User: The target is a heavy-metal-associated domain-containing protein from Acidocella sp., possibly just one domain of it: MTGIQKAEGQWHEFAVPEMHCGGCVRAIEAAVKAVEPDALVVAELEARRVKVKGTLAAGVYQEAIEGAGFDARLV

The starting nanobody, numbered sequentially along its chain, is: QVQLVESGGGLVQAGGSLRLSCAASGSTISKYIVGWYRQAPGKQRDFLAVIFTSGSIYYADSVKGRFTISRDNAKNTAYLQMNSLKVEDTAVYYCAATNVSANPEAYWGQGTQVTVSS

A model of the two together, with the target as the first chain:
Amino acid sequence: MTGIQKAEGQWHEFAVPEMHCGGCVRAIEAAVKAVEPDALVVAELEARRVKVKGTLAAGVYQEAIEGAGFDARLV
Amino acid sequence: QVQLVESGGGLVQAGGSLRLSCAASGSTISKYIVGWYRQAPGKQRDFLAVIFTSGSIYYADSVKGRFTISRDNAKNTAYLQMNSLKVEDTAVYYCAATNVSANPEAYWGQGTQVTVSS
């Protein structure tokens, strides 16, 4: 059945040095989910890292995080 | 909970323009990250454009330069101005409002059909 959703895509990891608090994490997660609702987002606050699993190019997620107000660099 | 209703879809010739509206009720649209998406039959839903709570905007490459997202907080409405329409833009267009929270959720409109004829 071709309509079955699969866990597609690959993990991308971003260094997000300005991610200092839970509110920052919430904004980043919401921004990525707005671009791709089915993406998986893991934010590691102590490490200042955000991991995204999704089907889009890494640059899209980087720009989403930056749109939320945080510098992001692909690692 | 926010409720969204899209409008402004219809039939348009290639090269033409349409403006879609996404009217919000039940909550204030500026509290949400608002995005526009589309889905053609048999295809995955495509991301088109987003306006963040700050007012910052991001566009998918496929529509950059042709589509413009905007938000009118006084009317509690977001818009998608679509110019230079192509047949491949034919789809059902959806808006969605994503809350900023530890567990973000998207609240979707019902969709509006856009059909671009050659």

Where do they meet?

Advisor: Mainly on two alanine-rich helical stretches of the target, Arg26 to Val35 and Val60 to Ala68. The binder's CDR1, CDR3 and framework residues Tyr37 and Phe47 meet the first, while CDR2 reaches the second. All structures, and all gains or losses in binding, are computed rather than measured.

User: Should N99T+V100M be avoided?

Advisor: Yes, predicted binding drops sharply. In CDR3, Asn99 grazes target Ala30, and Val100 rests against target Arg26, Ala27 and Ala30. The variant has no reliable pose, so the cause is unclear.

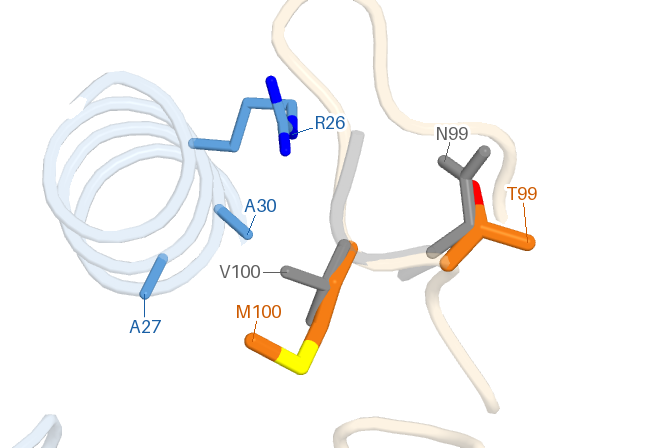
N99T+V100M near target Arg26, Ala27 and Ala30, with old side chains gray, new ones orange and target residues blue. Dashes in these pictures mark polar contacts in a single prediction; some don't hold up in repeat predictions, and the text doesn't count them.

User: If we make F52Y+T98S, do we lose affinity?

Advisor: Yes, predicted affinity falls. CDR2's Phe52 lies against target Ala31, Ala64 and Gly67, and CDR3's Thr98 against Ala30. Adding a hydroxyl and removing a methyl may both disturb this nonpolar packing, but the variant cannot be placed confidently.

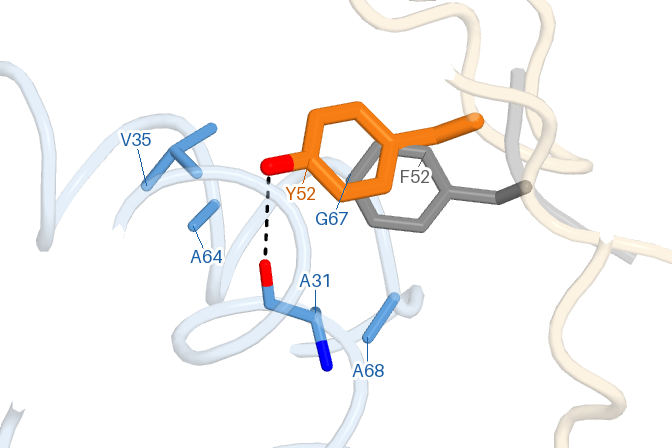
F52Y near target Ala31, Ala64 and Gly67.

User: Does I33F+Y58L strengthen binding?

Advisor: Yes, greatly in the model, making this the running best. CDR1's position 33 keeps target Ala30 and trades Ala34 for Ala31 and Ala68, bridging both helices. CDR2's position 58 keeps target Glu63 and trades Val60 for Ala64. Small alanines plausibly leave room for a ring to lie close, though either edit could be responsible.

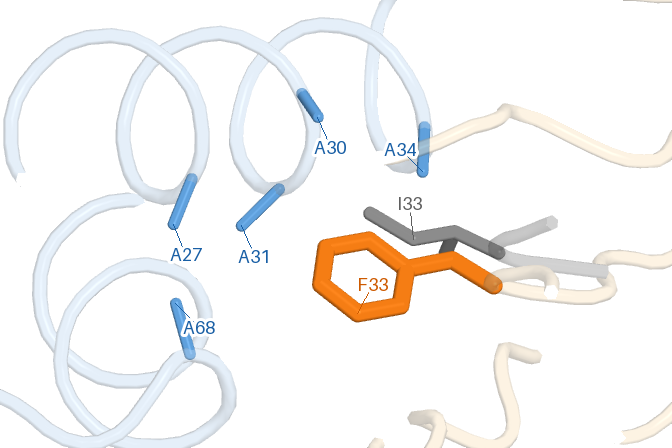
I33F near target Ala30, Ala31, Ala34 and Ala68.

User: Tell me whether F33N+I57T affects binding.

Advisor: It seems to: predicted binding weakens. Asn33 meets only target Ala34, giving up the ring's patch, while position 57 has no lasting contact either way. New contacts from binder Thr98 and Pro104 apparently cannot compensate.

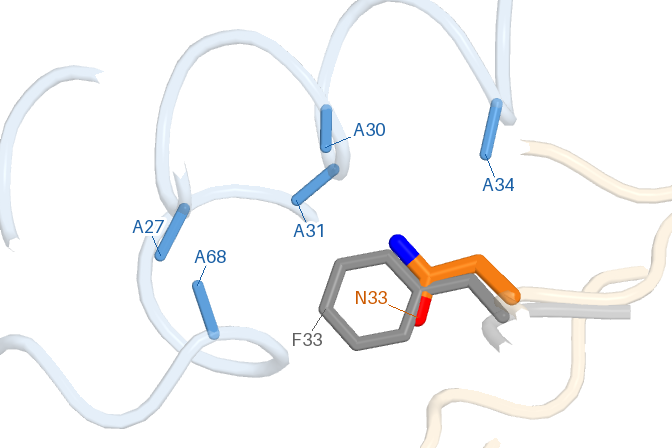
F33N near target Ala30, Ala31, Ala34 and Ala68.

User: Should K31T+F52L be avoided?

Advisor: Yes, modelled binding drops steeply. Binder position 31 makes no stable contact in either form. Leu52 keeps only target Gly67, and binder Phe33 loses target Ala68, suggesting leucine cannot cover the surface a flat ring does.

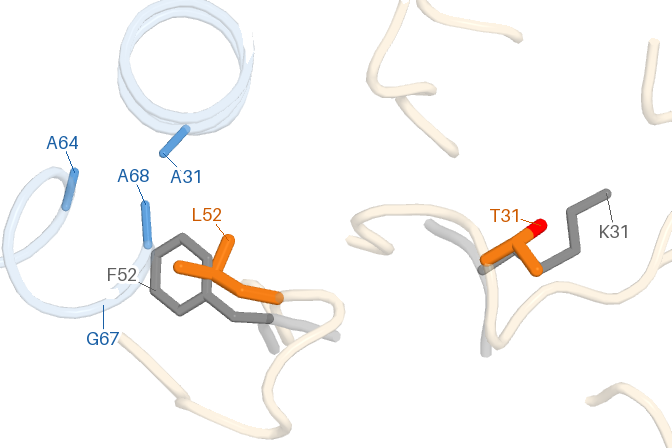
K31T+F52L, with target Ala31, Ala64, Gly67 and Ala68.

User: If we make V50F+L58M, do we lose affinity?

Advisor: Yes, predicted affinity falls a long way. In CDR2, Val50 just brushes target Ala34, and Leu58 sits against Glu63 and Ala64. A ring at 50 might crowd the interface, but without a dependable pose that is a guess.

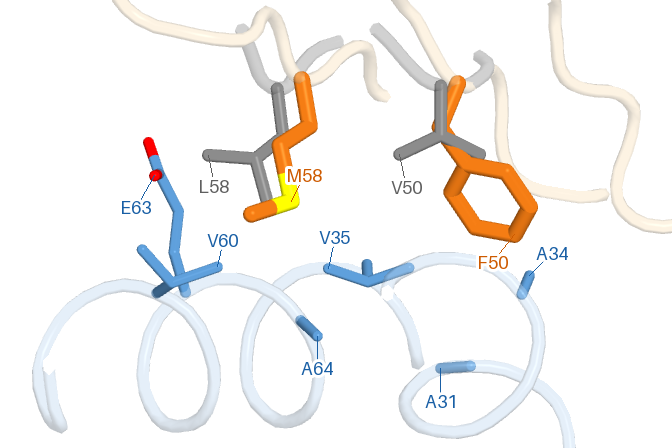
V50F+L58M near target Ala34, Glu63 and Ala64.

User: Does F33R+L58I strengthen binding?

Advisor: No, computed binding gets much weaker, with no convincing pose. Arginine would bring a charge to the target alanines that Phe33 covers, and isoleucine changes the shape facing target Glu63 and Ala64. Either could hurt.

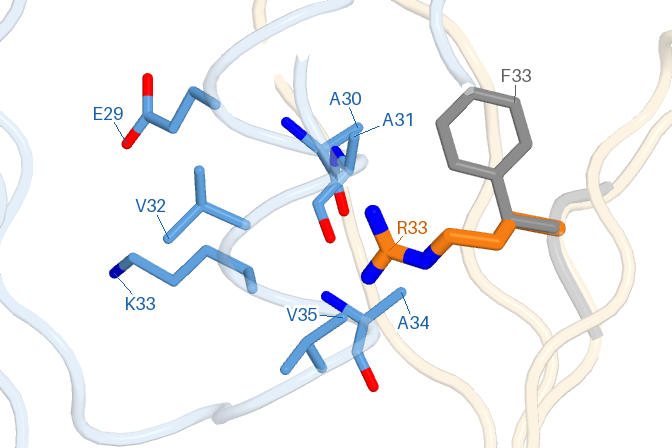
F33R overlaid on the earlier design's pose, near target Ala30, Ala31 and Ala34.

User: Tell me whether F52Y+S101T affects binding.

Advisor: It seems to: modelled binding weakens. Tyr52 keeps Phe52's partners and hydrogen-bonds to target Ala31's backbone, while CDR3's position 101 still skims target Arg26. Binder Ser54, Leu58 and Pro104 also gain contacts, so the contacts don't explain the loss.

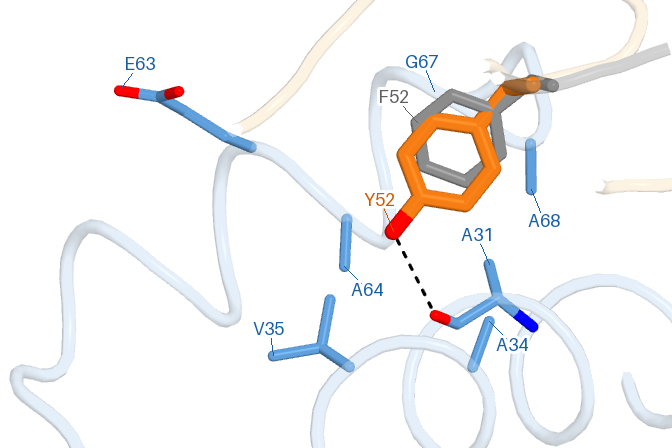
F52Y beside target Ala31, Ala64 and Gly67.

User: Should V100A+S101K be avoided?

Advisor: Not necessarily; it is predicted to be about neutral, and the running best stays. Val100's packing against target Ala27 gives way to light touches on Arg26, Ala27 and Ala30. Lys101, like serine, only brushes target Arg26. Valine's contact may contribute little.

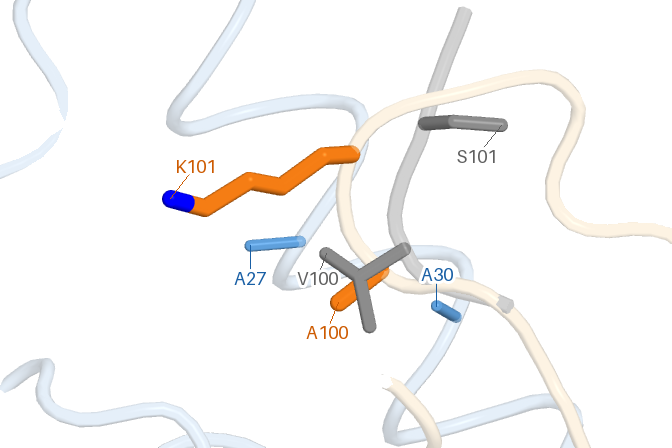
V100A+S101K, with target Ala27 and Ala30.

User: If we make V100Q, do we lose affinity?

Advisor: No, we are predicted to gain it, and this becomes the running best. Gln100 keeps target Ala27 and adds Ala30, while binder Pro104 picks up target Glu29. Glutamine's longer chain probably lies along the helix, with a polar tip that tolerates water.

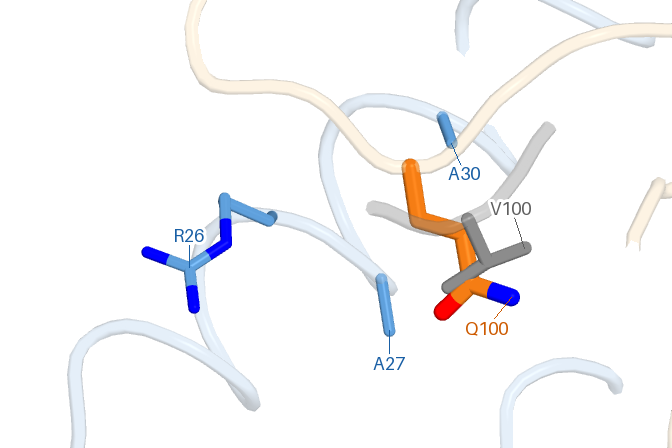
V100Q near target Arg26, Ala27 and Ala30.

User: Does F33P+Q100V strengthen binding?

Advisor: No, predicted binding gets far weaker. Phe33 packs against target Ala30 and Ala31, whereas proline merely grazes Ala30 and Ala34. Val100 trades target Ala27 for Arg26, and binder Leu58 loses target Ala64. Despite gains at binder Ser54 and Thr98, losing both ring and glutamine looks costly.

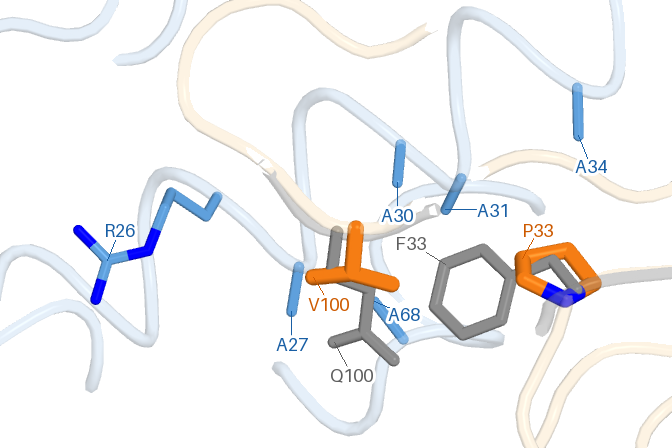
F33P+Q100V near target Arg26, Ala27, Ala30 and Ala31.

User: Tell me whether F33N+Q100V affects binding.

Advisor: It seems to: computed binding weakens greatly. Asn33 again reaches only target Ala34, and Val100 trades target Ala27 for Glu29. Binder Pro104 loses target Glu29 and Ala30 while binder Tyr37 gains target Pro37, suggesting the nanobody shifts.

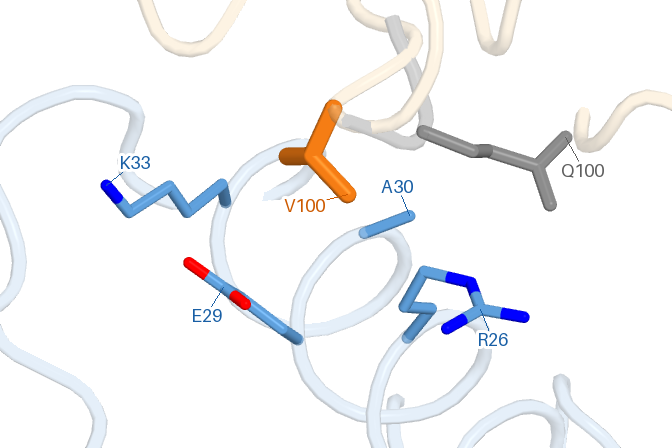
Q100V near target Arg26, Glu29 and Ala30, with the old binder overlaid on the new pose.

User: Should L58Y be avoided?

Advisor: Yes, predicted binding drops sharply, and no trustworthy pose remains. This reversal alone shows that leucine matters here. It probably fits against target Glu63 and Ala64 better than the bulkier tyrosine does.

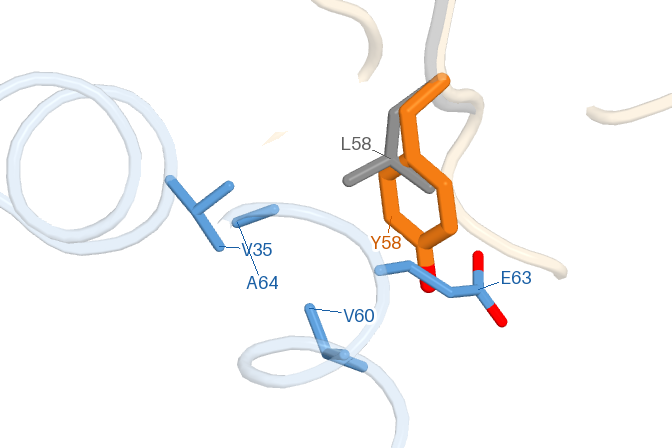
L58Y overlaid on the earlier design's pose, near target Val60, Glu63 and Ala64.

User: If we make F52R+A102M, do we lose affinity?

Advisor: Yes, modelled affinity falls heavily, leaving the pose uncertain. Arginine seems ill suited to Phe52's uncharged patch of target Ala31, Ala64 and Gly67. CDR3's Ala102 only skims target Arg26 and Glu29, and methionine's share of the loss is unknown.

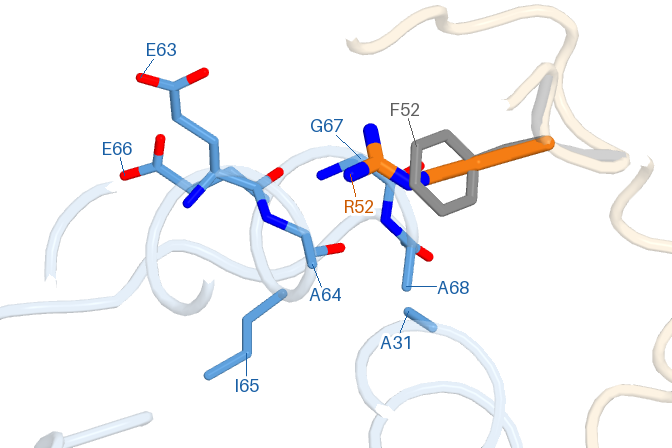
F52R overlaid on the earlier design's pose, near target Ala31, Ala64 and Gly67.

User: Does F52Y alone strengthen binding?

Advisor: No, predicted binding gets much weaker. Tyr52 hydrogen-bonds to target Ala31's backbone but loses Ala64. Binder Gln100 loses target Ala27, though binder Phe33 gains Ala34. All three Tyr52 variants fare worse, perhaps because burying the hydroxyl costs more than a hydrogen bond repays.

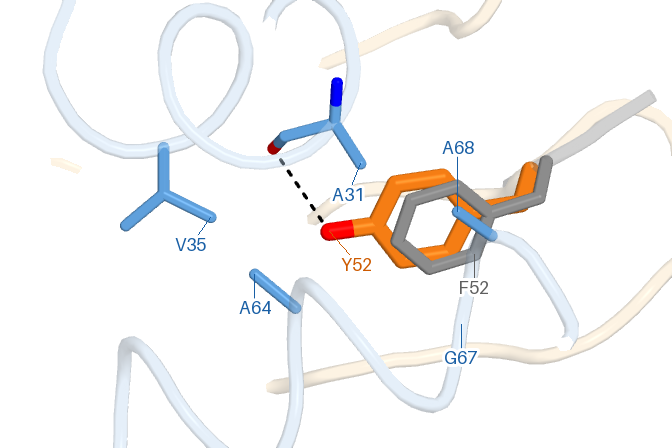
F52Y near target Ala31, Ala64 and Ala68.

User: Tell me whether F33Y+S54N affects binding.

Advisor: It seems to: predicted binding improves, giving a new running best. Tyr33 keeps target Ala30 and Ala31, adds Ala34 and hydrogen-bonds to Ala27's backbone. In CDR2, Ser54's faint touch on target Gly67 becomes a hydrogen bond from Asn54 to that backbone, and binder Ser56 also settles against Gly67. Small target side chains probably leave the backbone accessible, but the two edits' contributions cannot be separated.

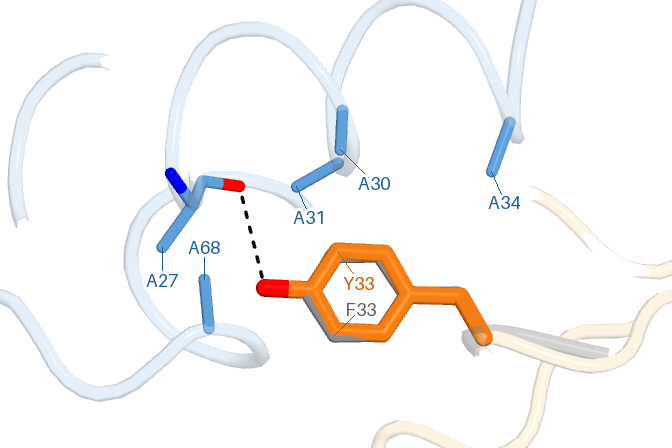
F33Y near target Ala27, Ala30, Ala31 and Ala34.

User: Should L58H+P104L be avoided?

Advisor: Yes, computed binding drops steeply, with no reliable pose. Histidine puts a polar ring where Leu58 meets target Glu63 and Ala64. Pro104 rests on target Glu29, Ala30 and Lys33 and may also stiffen CDR3, so either edit could be at fault.

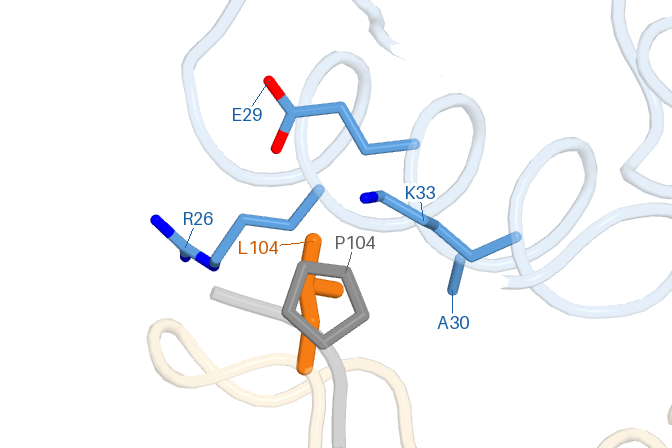
P104L near target Glu29, Ala30 and Lys33.

User: Which design is best overall?

Advisor: The one carrying I33Y+S54N+Y58L+V100Q, with a confidently modelled interface and far better predicted binding than the start: QVQLVESGGGLVQAGGSLRLSCAASGSTISKYYVGWYRQAPGKQRDFLAVIFTNGSILYADSVKGRFTISRDNAKNTAYLQMNSLKVEDTAVYYCAATNQSANPEAYWGQGTQVTVSS

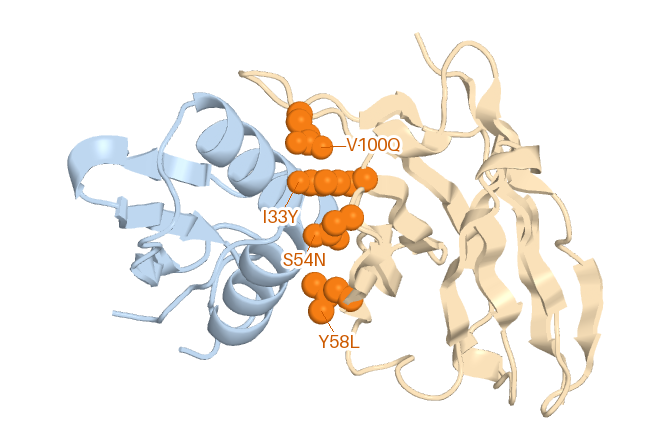
The final complex, target pale blue and binder pale orange, with side chains that differ from the start as orange spheres.

User: What does this target want from a binder?

Advisor: The predictions favor close packing over its alanines, supported by hydrogen bonds to its backbone. On the binder, that means an aromatic ring at 33 over target Ala30 and Ala31, phenylalanine at 52 between the helices, leucine at 58 against target Glu63 and Ala64, and glutamine at 100 along target Ala27 and Ala30. Tyr33 and Asn54 are favored as a pair, bonding to the backbone of target Ala27 and Gly67. Binder Tyr37, Phe47, Thr98 and Pro104 hold the first helix, though none is tested alone.

The clearest things to avoid are tyrosine at 52 or 58. Variants with asparagine, proline or arginine at 33, leucine or arginine at 52, or methionine, isoleucine or histidine at 58 also fare worse, always alongside another edit. An added hydrogen bond does not by itself guarantee better predicted binding.